Q: The target is an RNase III domain-containing protein from Alternaria: MNNVDSLIQGVEAITGIIFKNKLLCAESLQMKEPNCPLRVAGVIHFVNKNRDLELVGDAVINAVLVKMWYEARDHNGDRHSLEAWTQMRNDLTSNEKFAERGFSLQLDKLIIKNLGMRTPSKDMVANTFEAVVGAISIDAGENLFNAVRDALEHMGFFDHPLFAGTHNVQSITTRLATATF

The starting binder is this nanobody: EVQLVESGGGVVQPGGSLRLSCAASGFTVSDGIMYWYRQAAGIERELIASIFDDGITYYVDSVKGRFTISRDNSENTMYLQMNSLRAEDTGLYYCAKEEVPDDGSGYGVGNIDYWGQGTLVTVSS

Folding the sequences together gives this model.
Amino acid sequence: MNNVDSLIQGVEAITGIIFKNKLLCAESLQMKEPNCPLRVAGVIHFVNKNRDLELVGDAVINAVLVKMWYEARDHNGDRHSLEAWTQMRNDLTSNEKFAERGFSLQLDKLIIKNLGMRTPSKDMVANTFEAVVGAISIDAGENLFNAVRDALEHMGFFDHPLFAGTHNVQSITTRLATATF
Amino acid sequence: EVQLVESGGGVVQPGGSLRLSCAASGFTVSDGIMYWYRQAAGIERELIASIFDDGITYYVDSVKGRFTISRDNSENTMYLQMNSLRAEDTGLYYCAKEEVPDDGSGYGVGNIDYWGQGTLVTVSS
């Protein structure tokens, strides 16, 4: 049965984002070969595989992260170096780290895949993590930076020593107070 | 054991008709979702039509209005009636069956586990 409504609800719980367009969420989870129609809210749709949304997600994750690096300050109130950016990017945006985060959030259980592969590969989970963020960004339109940042924060993505600086422009209290439902 | 055997392929002129059959054994054709896929030379298999467990049908735009998927429980057979055939309909046609996961995880997502051998349709003048 190709009814994915519960998978969409699972992604909304993981990300704290309620999709306006549920089909974007379904597309972000679509890794089944060959591709097949899905039932979403009782209506049958042909939903593309998540490859395009993965590309969008990769770009927007990097854009959000580099902006946060630019705005962050270390314990002396100084800008972080370009070398610190390279370290942060490698530490947070590798396929291994996307997969690790996805597995810890049980995103692996929400992927629409062939049953012969009971446990998704690390690459599948990493690509789906990016695709979900890509879908959030497209769904949010002009509000994409805030939506993606908030979703990544909800998913615990920004757990990195370089964000521990004491002169961050946005206070930790403000971030915690913006929890979504 | 689940088996799917396609038949009814052949050579036909543009504008002609063919009816493909997918004889099933080891399951009832009304159990789960069944599909027709097509593969032209050098191209990945593409979905043509689906029939869902509740009888609702889906067609890709390129065949909508020309093709009709159906099933007959008494013959345990799925059919694809293809009318107004075009040169671009040439390809190897497969039937396929989706099954609910055996591990009890059937949360509305199935797998296409079973495929027939394919039957060749050639549309040429």

A: All structures and binding outcomes here are computational predictions, and none has been measured.

Q: With residues numbered sequentially along each chain, what does the binder mutation Y58H do?

A: Predicted binding is weaker. The binder's Tyr58, in CDR2, rests against a hydrophobic patch formed by the target's Pro37, Ile44 and Phe46. With histidine, the binder cannot be placed reliably, so its new contacts are unknown. A smaller, more polar ring probably covers that patch less well. The starting design remains the running best.

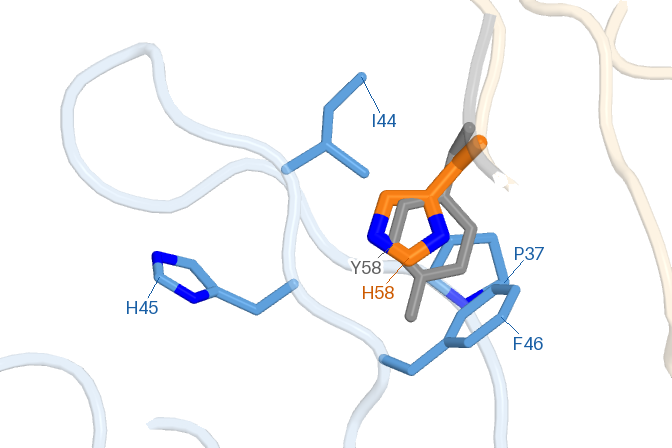
Y58H near target residues Pro37, Ile44 and Phe46, with the old side chain in gray, the new one in orange and the target's residues in blue. Throughout, dashed lines are the polar contacts of just the one model drawn; the text counts only contacts that most of the models share.

Q: What about F52R, also in CDR2?

A: The modelled interface deteriorates, and the mutation is dropped. The binder's Phe52 lies against the target's Pro37 and Ile44, whereas the arginine variant has no dependable binding arrangement. The likely cost is putting a flexible, charged side chain where a flat ring meets nonpolar carbon.

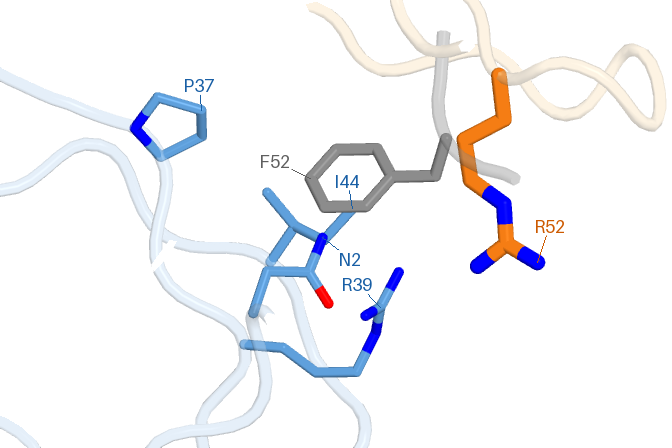
F52R with target residues Asn2, Pro37, Arg39 and Ile44.

Q: And F52Q, which carries no charge?

A: Computed binding goes down too, so the binder keeps Phe52. Its contacts with the target's Pro37 and Ile44 give way to an uncertain fit. This suggests that charge is not the whole problem, since even a neutral amide is a polar substitute for an aromatic ring.

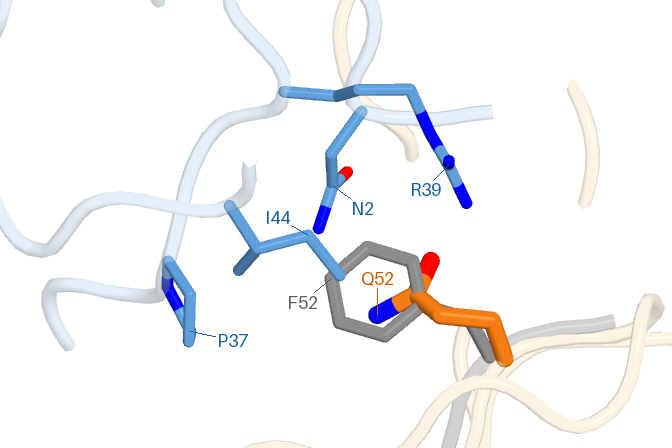
F52Q alongside the target's Asn2, Pro37, Arg39 and Ile44.

Q: How does F52D fare?

A: It is expected to hurt, and is set aside. Aspartate could in principle pair with the target's nearby Arg39, but no credible complex emerges to support that. It is probably too short and too polar to replace the ring against the target's Pro37 and Ile44.

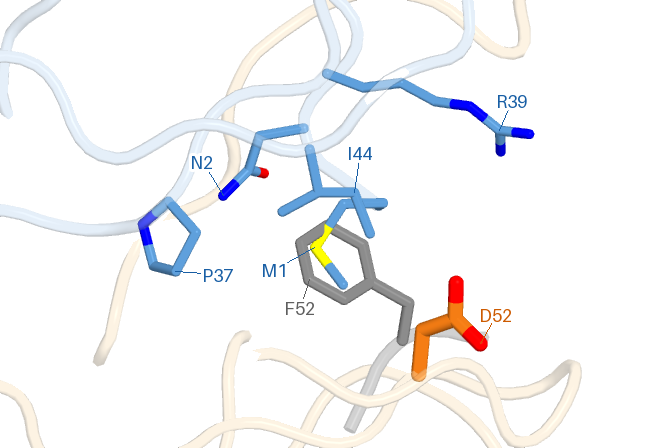
F52D and the surrounding target residues, including Pro37, Arg39 and Ile44.

Q: What happens with E98F, in CDR3?

A: The modelled interaction gets weaker, leaving the running best unchanged. In the starting design, the binder's Glu98 forms a salt bridge with the target's Lys32. Phenylalanine cannot make that bridge, and the variant's placement is uncertain. In this sequence, it seems, nothing makes up for the lost charge pair.

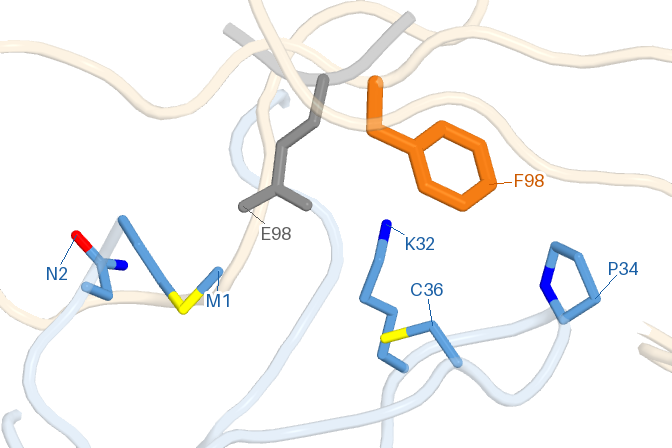
E98F near the target's Asn2, Lys32, Pro34 and Cys36.

Q: What does Y58R give?

A: Weaker predicted binding, so the binder's Tyr58 stays. Arginine yields no trustworthy arrangement to compare with tyrosine's contacts on the target's Pro37, Ile44 and Phe46. It has plenty of reach, but its charged tip presumably suits this patch less than a broad aromatic face does.

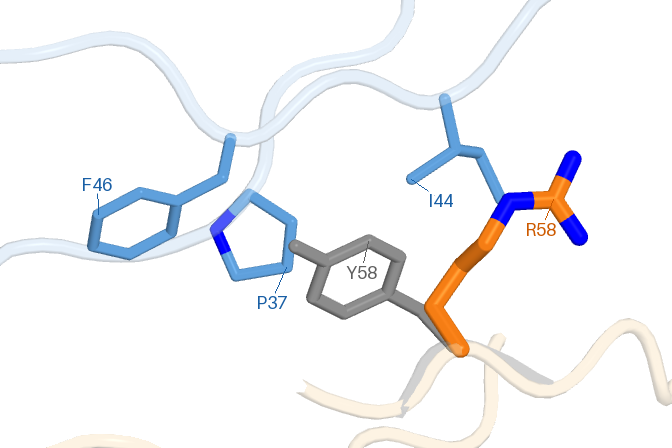
Y58R laid onto the earlier design's pose, beside target residues Pro37, Ile44 and Phe46.

Q: And Y35M, in CDR1?

A: Computed binding falls, and the starting design stands. The binder's Tyr35 sits against the target's Cys36, while the methionine variant finds no clear position. Methionine is hydrophobic too, so the ring's shape or its hydroxyl may be what matters.

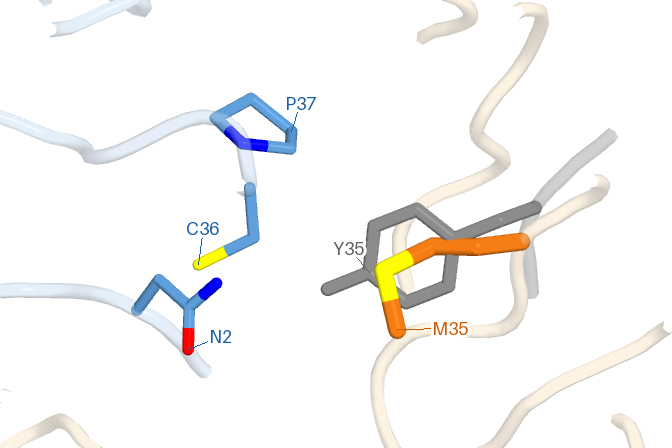
Y35M with target residues Asn2, Cys36 and Pro37.

Q: What does N111D do in CDR3?

A: Predicted binding is stronger. The binder's Asn111 touches the target's Asn114 and Leu115 and hydrogen-bonds to the Leu115 backbone. Asp111 keeps that bond and the Asn114 contact, and adds a hydrogen bond to the target's Asn114 and a salt bridge to its Lys32.

Adding a complementary charge with little change in shape plausibly explains the gain, although packing against the target's Leu115 is lost and the binder's Ile112 leaves the target's Pro34. The N111D variant becomes the running best.

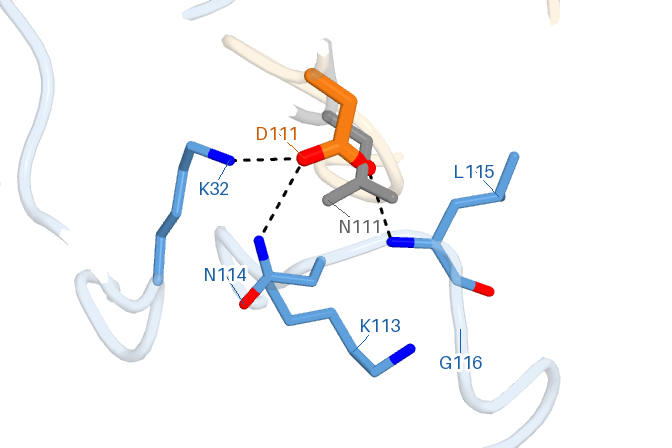
N111D among target residues Lys32, Asn114 and Leu115.

Q: On that design, what is the effect of D54Q?

A: The modelled interface deteriorates sharply, and the mutation is discarded. The binder's Asp54, in CDR2, makes a salt bridge with the target's Arg39. Glutamine is longer and neutral, and leaves the binder without a reliable placement. That points to the charge pair as an important anchor beside the hydrophobic patch.

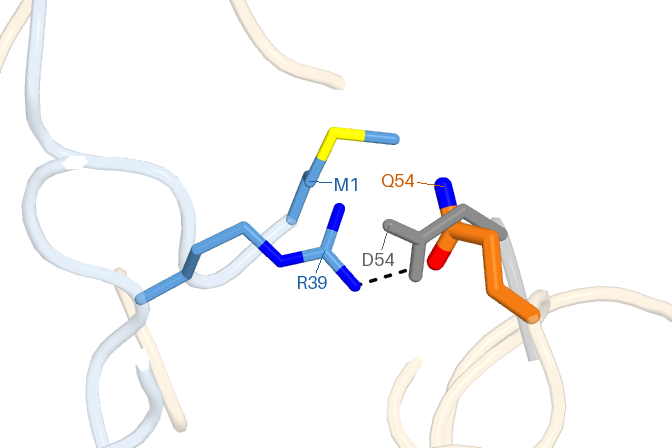
D54Q with the target's Met1 and Arg39.

Q: How does the CDR3 pair G104Q+D111Y compare?

A: Computed binding is about the same. The binder's Gly104 only grazes the target's Leu7, and Gln104 makes no lasting contact. Replacing the binder's Asp111 removes its salt bridge to the target's Lys32 and its contacts with Asn114. Tyr111 instead lies against the target's Met1 and Lys32, hydrogen-bonds to the Met1 backbone, and bonds backbone to backbone with the target's Lys113 and Leu115.

The binder also shifts. Its Val100 meets the target's Met1, its Ile112 meets the target's Leu115, and its Asp113 pairs with the target's Lys32, while its Val109 leaves the target's Ile112. Gains and losses may simply cancel. Neither mutation is carried forward.

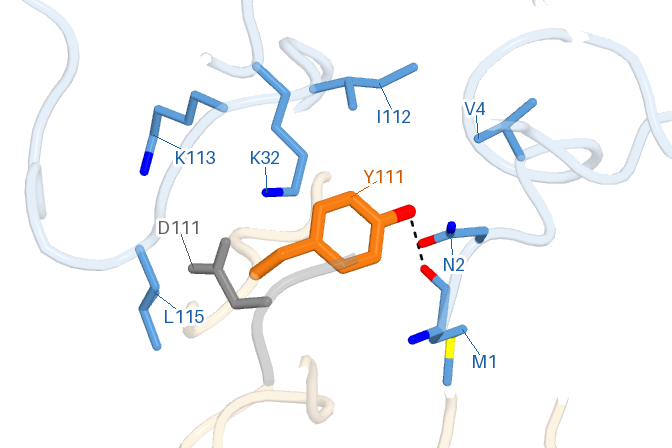
D111Y near target residues Met1, Lys32, Lys113 and Leu115.

Q: What about Y58R, now with N111D in place?

A: Predicted binding is much weaker than for the running best, which stays as it is. Again, the binder has no convincing fit once Tyr58 is taken off the target's Pro37, Ile44 and Phe46. The added polar contacts in CDR3 apparently cannot compensate.

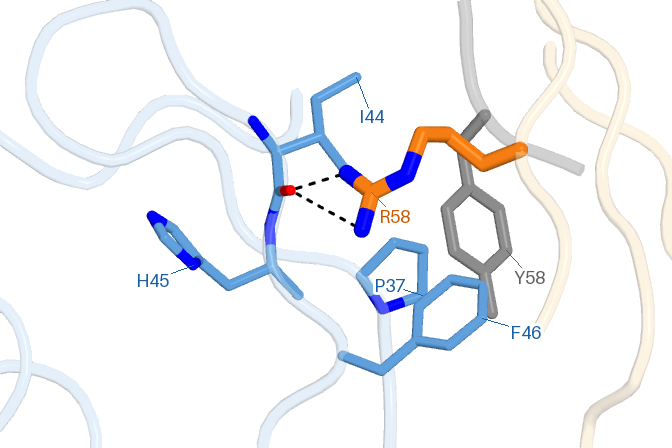
Y58R beside the target's Pro37, Ile44, His45 and Phe46.

Q: And I56W, in CDR2?

A: It is expected to hurt badly, and is not kept. The binder's Ile56 touches the target's Ile44, but with tryptophan the complex is too uncertain to read. The large, rigid ring may crowd a spot already flanked by the binder's Phe52 and Tyr58.

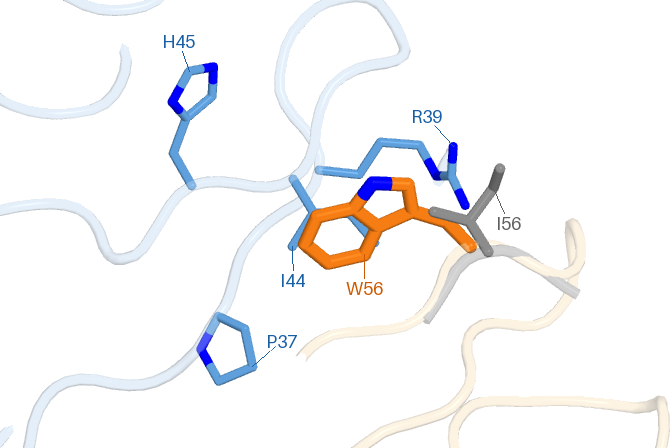
I56W superimposed on the earlier design's pose, with target residues Pro37, Arg39, Ile44 and His45.

Q: What comes of F52G?

A: Computed binding drops steeply, so the running best holds. Glycine removes the ring that covers the target's Pro37 and Ile44, and no well-defined complex results. Together with the arginine, glutamine and aspartate variants, this suggests that the ring's nonpolar bulk is itself valuable.

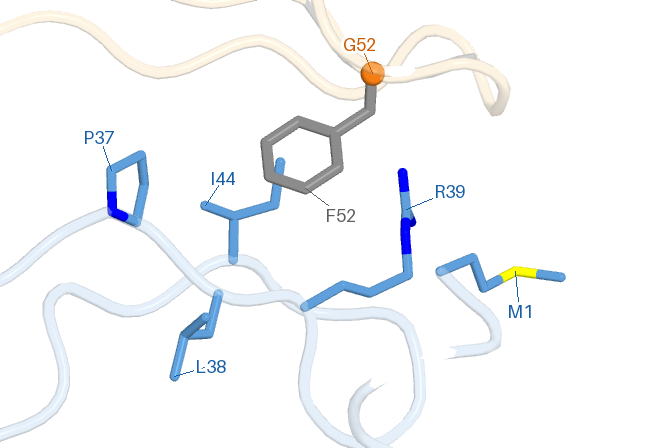
F52G laid onto the earlier design's pose, near the target's Pro37, Leu38, Arg39 and Ile44.

Q: How does I56E+V109I do?

A: The modelled interface improves. The binder's Glu56 retains the contact isoleucine makes with the target's Ile44 and adds a salt bridge to its Arg39. Glutamate offers both a slim carbon stem for packing and a charged tip.

In CDR3, the binder's Val109 touches the target's Ile112, whereas the larger Ile109 meets the target's Asn2, Val4 and Lys32. The binder's Tyr107 also reaches the target's Leu7, and the binder's Ile112 returns to the target's Pro34. Both mutations join the running best, though this step cannot separate their contributions.

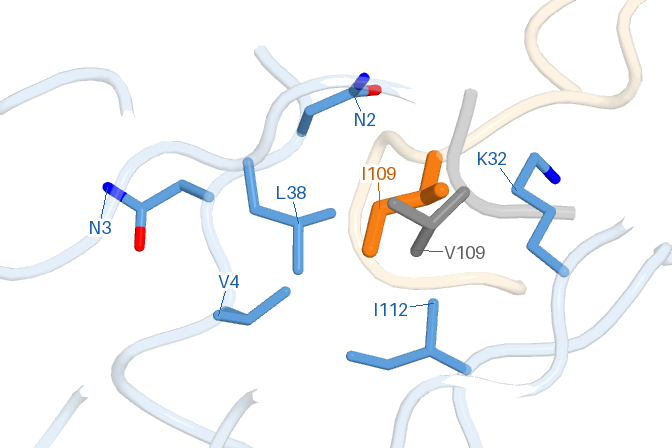
V109I among target residues Asn2, Val4, Lys32 and Ile112.

Q: What does E98F do on this background?

A: This time the modelled interaction gets stronger, and the mutation is kept. By now the binder's Glu98 has no salt bridge and merely brushes the target's Asn2. Phe98 settles against the target's Lys32 and Cys36, and lysine's long carbon chain can be a good partner for a ring.

The binder repositions, with its Val100 touching the target's Asn2 and Ile112 and making a backbone hydrogen bond to that asparagine. The binder's Gly108 and Ile109 let go of the target's Asn2, and its Tyr107 leaves the target's Leu7. The contrast with the earlier E98F step probably arises because the glutamate no longer has a charge pair to lose.

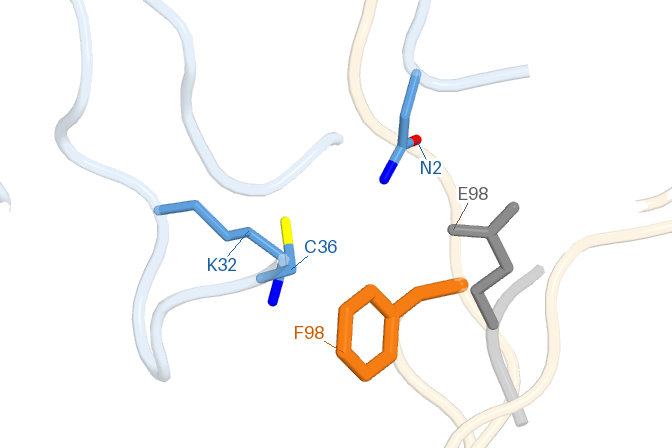
E98F with target residues Asn2, Lys32 and Cys36.

Q: And G106L, also in CDR3?

A: Computed binding goes up, making this the running best. The binder's Gly106 has only a glancing contact with the target's Arg118, and Leu106 has no consistent partner. Elsewhere, the binder's Val60 gains contact with the target's Phe46, while its Tyr35 loses the target's Cys36. These contacts do not clearly explain the gain, though replacing glycine might restrict the loop's shape.

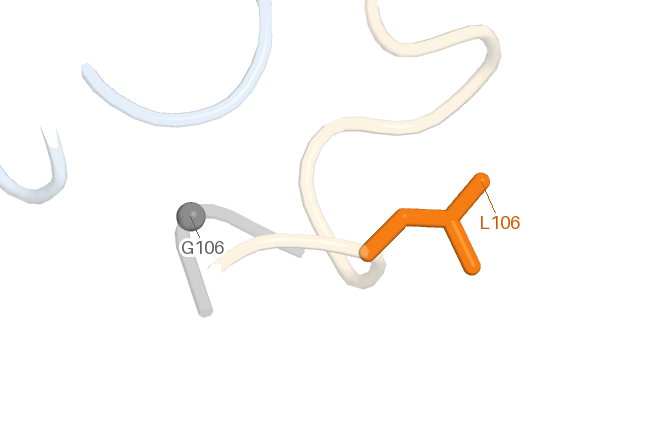
G106L with the old binder laid onto the new pose and no target residue close enough to draw.

Q: Which design is best overall?

A: The one carrying I56E+E98F+G106L+V109I+N111D. Its predicted binding is far stronger than the starting design's, and its interface is modelled with confidence.

Its sequence is: EVQLVESGGGVVQPGGSLRLSCAASGFTVSDGIMYWYRQAAGIERELIASIFDDGETYYVDSVKGRFTISRDNSENTMYLQMNSLRAEDTGLYYCAKFEVPDDGSLYGIGDIDYWGQGTLVTVSS

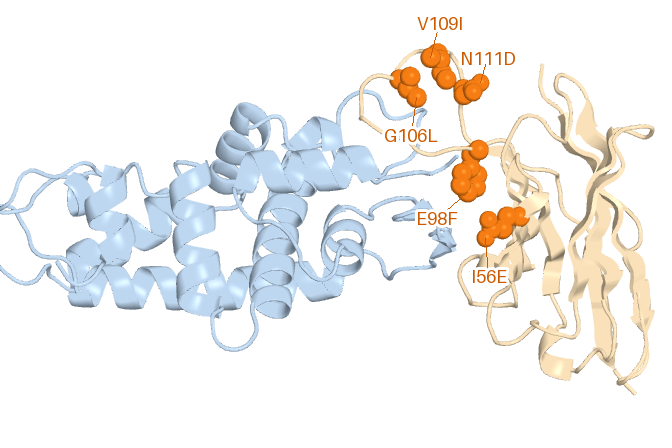
The whole final complex, with the target in pale blue, the binder in pale orange and the side chains that differ from the start as orange spheres.

Q: What does this target want from a binder?

A: The predictions favor aromatic cover for the target's Pro37, Ile44 and Phe46, supplied by the binder's Phe52 and Tyr58, with framework Leu47 and Val60 alongside. They also favor keeping the binder's Tyr35, which ends up against the target's Pro37 and hydrogen-bonded to its Asn2. The binder's Tyr37 and Trp115 cover the target's Pro34, though no step tests them.

Around this core, the predictions favor acidic partners for the target's Arg39 and Lys32. The binder's Asp54 and Glu56 serve the arginine. The lysine's partner varies as CDR3 moves: in the final complex it is the binder's Asp113, with Phe98 and Val100 adding nonpolar contact, while the binder's Asp111 and Ile109 no longer show steady contacts.

The changes expected to hurt are polar, charged or tiny replacements at binder position 52, histidine or arginine at 58, methionine at 35, loss of the acid at 54 and a bulky ring at 56. At 98, phenylalanine is favored only in the design where glutamate has already given up its salt bridge.